A binder to this site on the DUF3558 domain-containing protein from Pseudonocardiaceae faces a mixed surface. Nonpolar side chains and small hydroxyl groups lie across several strands, bordered by loops carrying prolines and charged residues. The chemical problem is to exclude water from the nonpolar parts without leaving polar groups unpartnered. All structures here are computed, and each change in binding reflects a model's assessment of the predicted interface rather than a measurement.

Target sequence: MTALALAPAVSACANPIKGDPIPAAGFYGSDPQPPTAPRTSEPQVPQPRRVDGIDPCTLFTPEEFARVGGAVGPPRPGTPLPSTCSYALGGGPEDAVGAGFHLPYAEVVKRQPQGAPVAVDGHSTWLYCELVDVHQTCTASTAVSQDRTLLTLLSKQGATAADTADQLFALTTSALRRLPPA

Starting minibinder: MPELTANQYFRLMYEFYMAQDSGSGRLSPRLRRYLARLSPREQRAFMRRLRRDAREAGPFRPFLRHLRGLFV

Here is the predicted structure of the unmutated complex.
């Protein structure tokens, strides 16, 4: 006679990437990272990419915008950072998507300690999701060289971290594959 | 008028935006020092540009708040 297996309650399968400014004074938990053997301060960059001269406003396509709510209005170069381009999305006020190039990977890890390591096509990627008021806001910083990251951003009202991160990974993978080899 | 690199201008605009967003309205020390080098006419022109750029960043408020540790 086999023992009955108890079915655990299905409360939350995705463990949260969360920022909670009230109880933890900004402490933030993340999913576990995959194990790797590499040096901890050096990112994995299987296919280094050239980023100089690349217009960040070309990193996404209209079809990709449609999957995250559809772009409304013109691209906004230089937002939220000088080497980025952002688009307002139609899902609600302050819903947005963006991409560009930013700090070295190691510097992002130091400045966003609440994030977590993940991978996009084997490239070291630092994922940080935070609820900013009612907007689930995720960034992924994907190492494209030893000194630069591809930064991708997605913010959606009322979304879960898991759903937002999943959409962001699809966008990040596509943007990474558009970059020319170094 | 003293020149600013794009990164220097962005830092002034970001600090101005964040002060307005927090409700304080205070000009950062960095911005006050820069304005002190300008004539009154130049100050007005610079502040008009700064306010416009900060207002145009408004739809991207969650990004700006999320990236607070990454701005240089």
């Amino acid at each position: 006679m086999t023992a009955l297996a108890l079915a655990p309650a299905v409360s939350a399968c995705a463990n949260p990437i969360k920022g909670d400014p009230i109880p933890a004074a900004g402490f933030y938990g993340s999913d576990p990272q995959p194990p790797t053997a590499p040096r901890t301060s050096e990112p994995q960059v299987p296919q280094p990419r050239r980023v100089d001269g690349i217009d960040p406003c070309t990193l996404f396509t209209p079809e990709e915008f449609a999957r995250v709510g559809g772009a409304v209005g013109p691209p906004r170069p230089g937002t939220p950072l000088p080497s980025t381009c952002s688009y307002a999305l139609g899902g609600g006020p302050e819903d947005a998507v963006g991409a560009g190039f930013h700090l070295p990977y190691a510097e992002v890890v130091k400045r966003q300690p609440q994030g977590a390591p993940v991978a996009v096509d084997g490239h070291s990627t630092w994922l940080y999701c935070e609820l900013v008021d009612v907007h689930q806001t995720c960034t992924a910083s994907t190492a494209v060289s030893q000194d630069r990251t591809l930064l991708t951003l997605l913010s959606k009202q009322g979304a879960t971290a898991a759903d937002t991160a999943d959409q962001l990974f699809a966008l990040t993978t596509s943007a990474l594959r558009r970059l020319p080899p170094a | 008028m003293p020149e600013l690199t794009a990164n220097q201008y962005f830092r002034l605009m970001y600090e101005f935006y964040m002060a307005q967003d927090s409700g304080s309205g205070r000009l950062s020390p960095r911005l006050r020092r820069y304005l002190a080098r300008l004539s009154p006419r130049e100050q007005r022109a610079f502040m008009r540009r700064l306010r416009r750029d900060a207002r145009e960043a408004g739809p991207f408020r969650p990004f700006l708040r999320h990236l607070r540790g990454l701005f240089v």

Residues numbered up to 72 belong to the binder; every target residue discussed is numbered 76 or above.

## Round 1: Phe60 to Ala

Phe60, in the binder loop before helix 4, lies against the target's Arg76, Thr79, Ser86, Tyr87 and Ala96. With Ala, predicted affinity is lower. The remaining methyl group only grazes Thr79, suggesting that the ring is needed to span this patch. The starting design stays the running best.

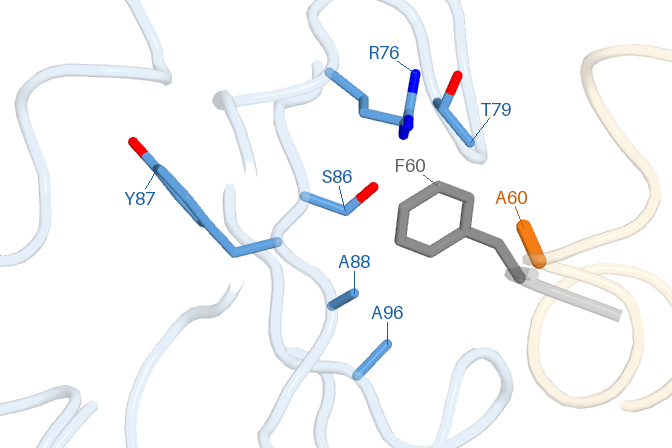
Phe60 to Ala, with the old side chain gray, the new one orange and target residues, including Arg76, Thr79 and Tyr87, blue. The close-ups each come from a single predicted structure, whose polar contacts are dashed; the text follows the consensus of the predictions, so the two can differ.

## Round 2: Phe10 to His

On helix 1, Phe10 covers the target loop at Pro80, Leu81 and Pro82. Predicted binding is essentially unchanged by His, and the mutation is not kept. His still meets Leu81 and Pro82, so a smaller, more polar ring seems adequate.

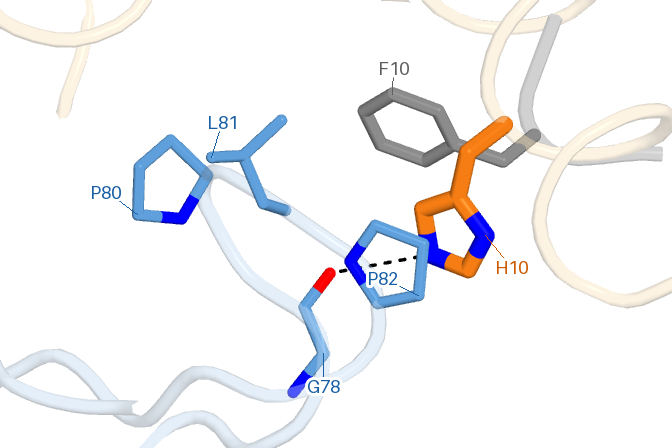
Phe10 to His beside target Pro80, Leu81 and Pro82.

## Round 3: Leu64 to Val

Leu64 extends from helix 4 to the target's Pro80. The predicted effect of Val is negative, so Leu stays. Val hardly reaches the proline, probably because it is shorter, and it also tends to favor helices less.

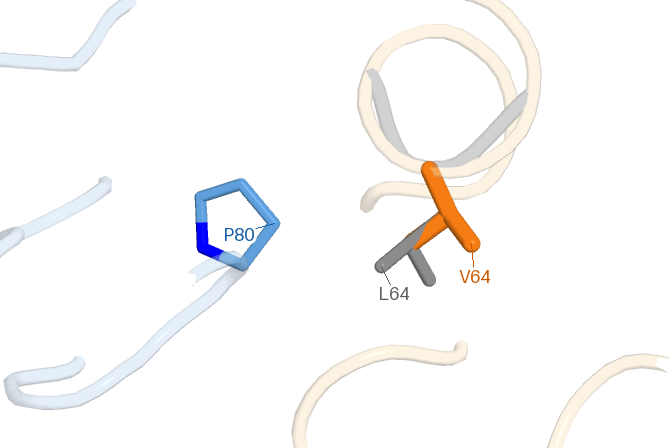
Leu64 to Val beside target Pro80.

## Round 4: Leu67 to Ile

One helical turn along, Leu67 contacts the target's Pro80, Leu81 and Leu153. Its isomer improves predicted binding and enters the running best. Ile keeps Pro80 and Leu81 but gives up Leu153, while binder Phe63 gains Ser86 and Leu70 gains Val108 and Leu151. The altered branching may seat the helix better, offsetting losses that include binder Arg68's salt bridge to Glu130.

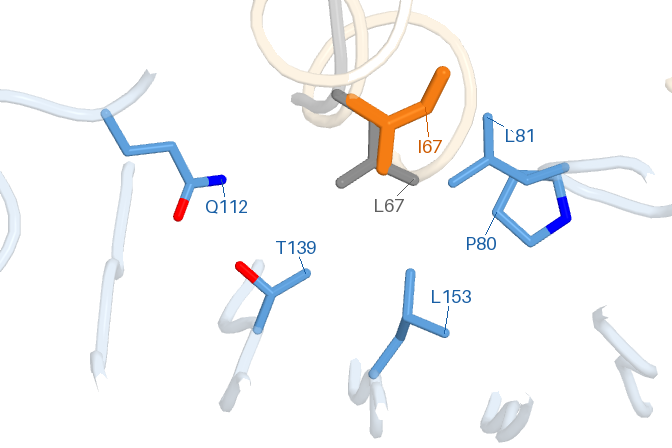
Leu67 to Ile among target Pro80, Leu81 and Leu153.

## Round 5: Phe60 to Leu

Phe60 now touches the target's Ala88 as well as its earlier partners. Leu reduces predicted binding and is set aside. It retains Arg76, Thr79 and Ser86 but misses Tyr87, Ala88 and Ala96. Together with the Ala result, this suggests that the patch needs the breadth of a ring as well as nonpolar character.

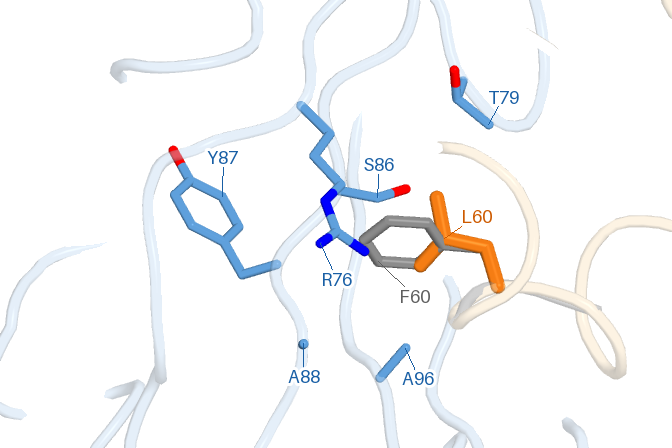
Phe60 to Leu with target Arg76, Ser86, Tyr87, Ala88 and Ala96.

## Round 6: Pro62 to Gln and Leu70 to Gln

Early in helix 4, Pro62 meets the target's Glu94, Val132 and His135; at the other end, Leu70 meets His102, Leu103, Val108, Gln112 and Leu151. Predicted affinity is far lower with both mutations, and neither is kept.

The binder shifts, leaving Gln62 only brushing the proline's partners, while Gln70 hydrogen bonds to Gln112 and contacts Tyr128. Lost proline rigidity or lost leucine burial could be responsible, but the paired change cannot separate them.

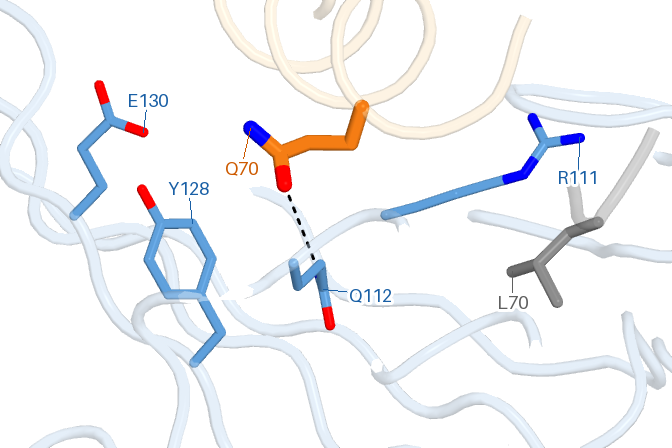
Leu70 to Gln near target Arg111, Gln112 and Tyr128, with the old binder superimposed on the new pose.

## Round 7: Phe10 to His

With Ile67 in place, Phe10 still rests on the target's Pro80, Leu81 and Pro82. The predicted effect of His is about neutral, and Phe remains. His keeps those contacts and hydrogen bonds to the Pro80 backbone, a gain perhaps cancelled by the cost of removing water from a polar ring.

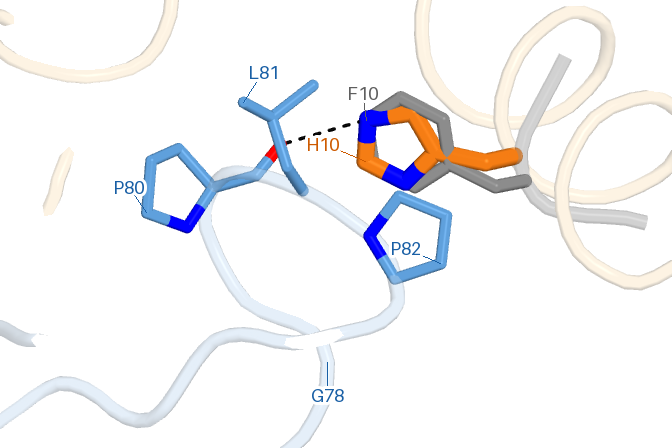
Phe10 to His with target Gly78, Pro80, Leu81 and Pro82.

## Round 8: Ala6 to Trp

Ala6, on helix 1, makes only glancing contact with the target's Pro82. Trp lowers predicted affinity and is dropped. The indole does settle against Pro82, and binder Arg68 regains its salt bridge, while Leu70 loses Leu151. These contacts do not clearly explain the result.

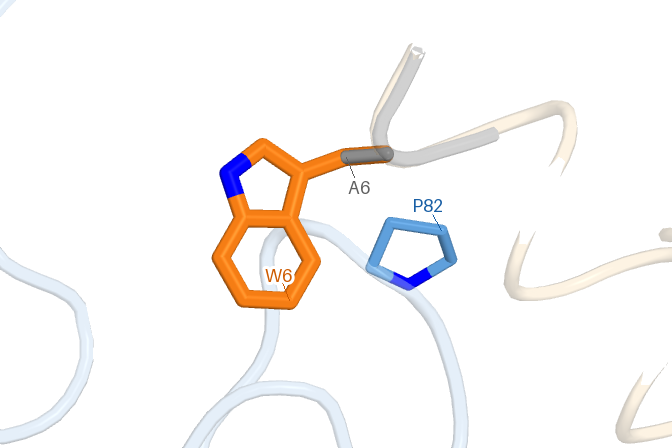
Ala6 to Trp beside target Pro82.

## Round 9: Asp53 to Leu

Asp53, on helix 3, has no persistent partner on the target. Predicted binding is reduced with Leu, so Asp is retained. Leu finds no partner either, and new polar contacts elsewhere leave the decline unexplained. Removing a negative charge near the target's Arg76 is one possible cause.

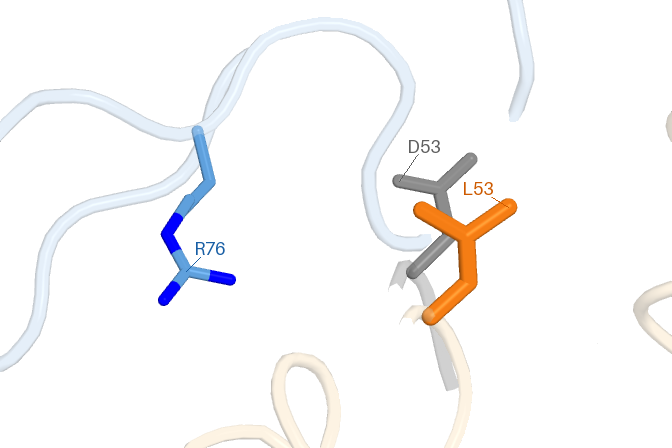
Asp53 to Leu near target Arg76.

## Round 10: Phe71 to Val

Just beyond helix 4, Phe71 leans on the target's Leu81. Predicted affinity is higher with Val, which joins Ile67 in the running best. The Val71 backbone hydrogen bonds to Arg111, binder Leu70 takes up contact with Leu81, and Arg65 forms a salt bridge with Asp133. A smaller side chain may let the tail settle more favorably.

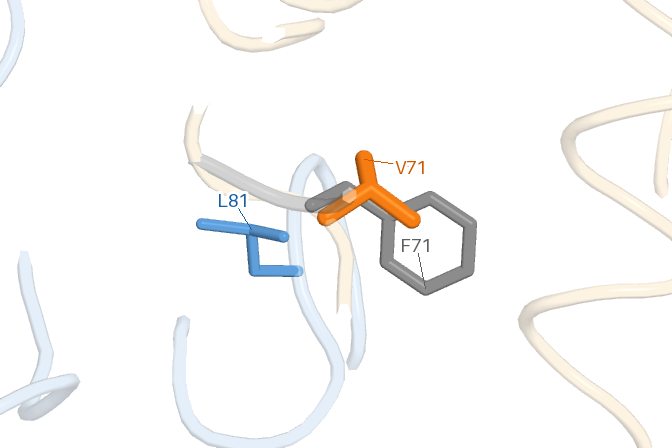
Phe71 to Val beside target Leu81.

## Round 11: His66 to Ala and Val71 to Arg

His66, on helix 4, lies against the target's Tyr128, Cys129, Glu130, Thr137 and Thr139, hydrogen bonding to Glu130, Thr139 and the Tyr128 backbone. Val71 bonds to Arg111 through its own backbone. The predicted effect of the pair is negative, and both are discarded.

Ala66 touches only Thr137, whereas Arg71 preserves the backbone bond. Loss of the histidine network is a plausible cause, although a positive charge near Arg111 could also contribute.

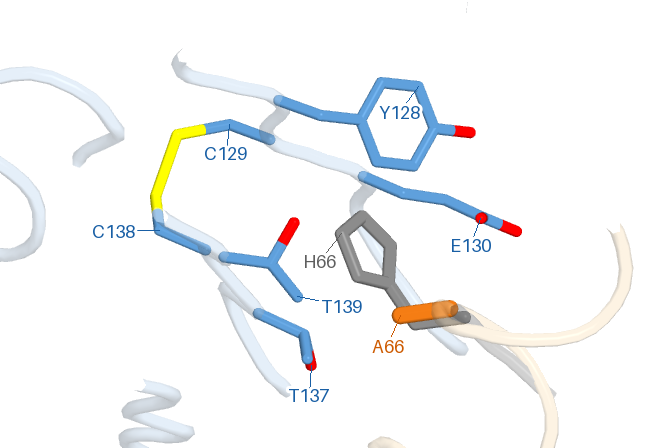
His66 to Ala facing target Tyr128, Glu130, Thr137 and Thr139.

## Round 12: Ile67 to Gly

Ile67 sits against the target's Pro80 and Leu81. Gly sharply reduces predicted binding, and Ile stays. Gly holds no lasting contact, and binder Phe60 and Phe63 lose Ala88 and Ser86, respectively. The mutation probably both removes nonpolar packing and loosens helix 4.

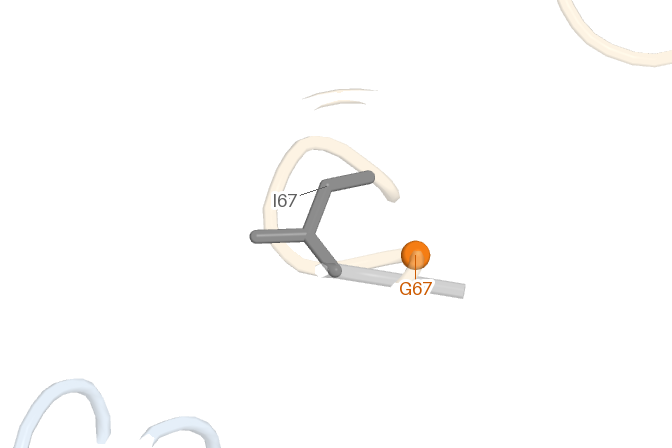
Ile67 to Gly, with the old binder superimposed on the new pose and no target residue near enough to draw.

## Round 13: Leu64 to Pro

Leu64 still contacts the target's Pro80. With Pro, predicted affinity is much lower, and the running best stands. The variant cannot be placed reliably on the target, so its contacts are unknown. Proline lacks an amide hydrogen and may distort this part of the helix, besides shortening the side chain's reach.

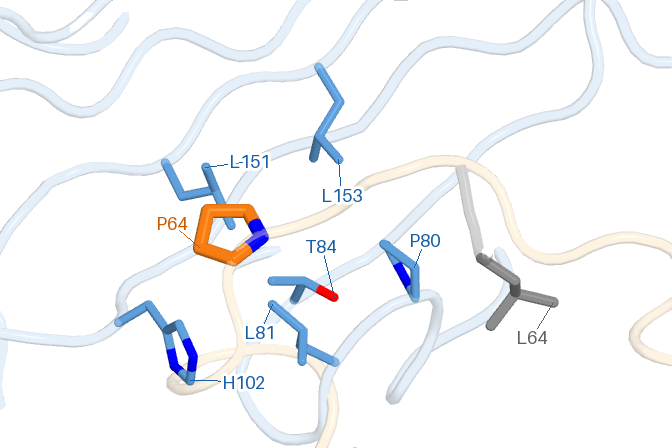
Leu64 to Pro near target Pro80, Leu81 and Leu153, with the variant superimposed on the earlier pose.

## Round 14: Pro59 to Tyr

Pro59, in the loop before helix 4, skims the target's Glu94. Tyr leaves predicted binding about the same and is not adopted. Its ring meets Arg76, but binder Glu56 loses its salt bridge to that residue, so gains and losses may balance.

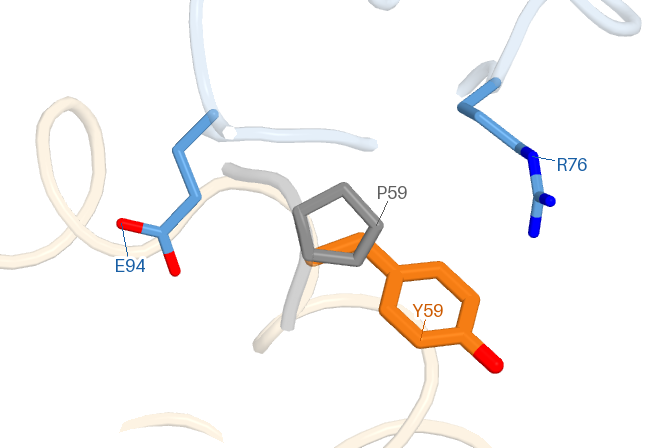
Pro59 to Tyr with target Arg76 and Glu94.

## Round 15: Phe10 to His and Met13 to Phe

On helix 1, Phe10 contacts the target's Pro80, Leu81 and Pro82, while Met13 has no consistent target contact. Together the mutations have a positive predicted effect, and both are carried forward.

His10 hydrogen bonds to the Pro80 backbone and touches Leu81 and Pro82. Phe13 remains without a target partner, and binder Asp53 gains a salt bridge to Arg76. Since His10 alone is neutral in earlier backgrounds, Phe13 may help by adjusting the binder's own packing, but no variant isolates it.

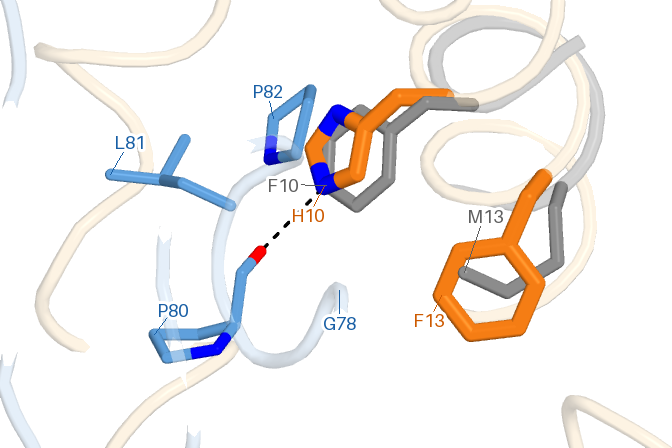
Phe10 to His and Met13 to Phe, with target Gly78, Pro80, Leu81 and Pro82.

## What the predictions favor

The best design overall combines His10, Phe13, Ile67 and Val71. Its interface is modelled with confidence, and its predicted affinity is far higher than that of the start.

Final sequence: MPELTANQYHRLFYEFYMAQDSGSGRLSPRLRRYLARLSPREQRAFMRRLRRDAREAGPFRPFLRHIRGLVV

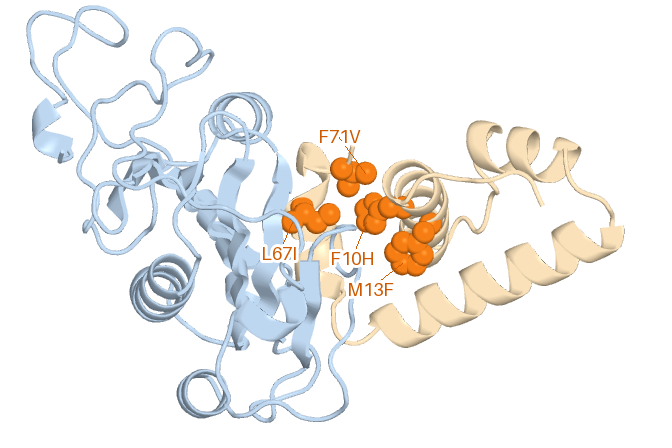
The final complex, with the target pale blue, the binder pale orange and side chains that differ from the start as orange spheres.

The predictions favor an interface carried by binder helix 4 and its preceding loop. Position 60 prefers a broad aromatic ring over Ala or Leu, while Leu64 and Ile67 supply aliphatic bulk against the target loop around Pro80. Phe63 lies across the target strands, although no mutation tests it. Pro62, a hydrogen-bonding His66 and a nonpolar Leu70 appear worth keeping, on the evidence of paired mutations.

At the margins, position 10 accepts Phe or His, position 71 favors Val over Phe, and position 53, near the target's Arg76, favors Asp over Leu. Added bulk brings no predicted benefit at position 59 and a penalty at position 6. Above all, the predictions argue against Pro at 64, Gly at 67, and replacing Pro62 and Leu70 together with Gln.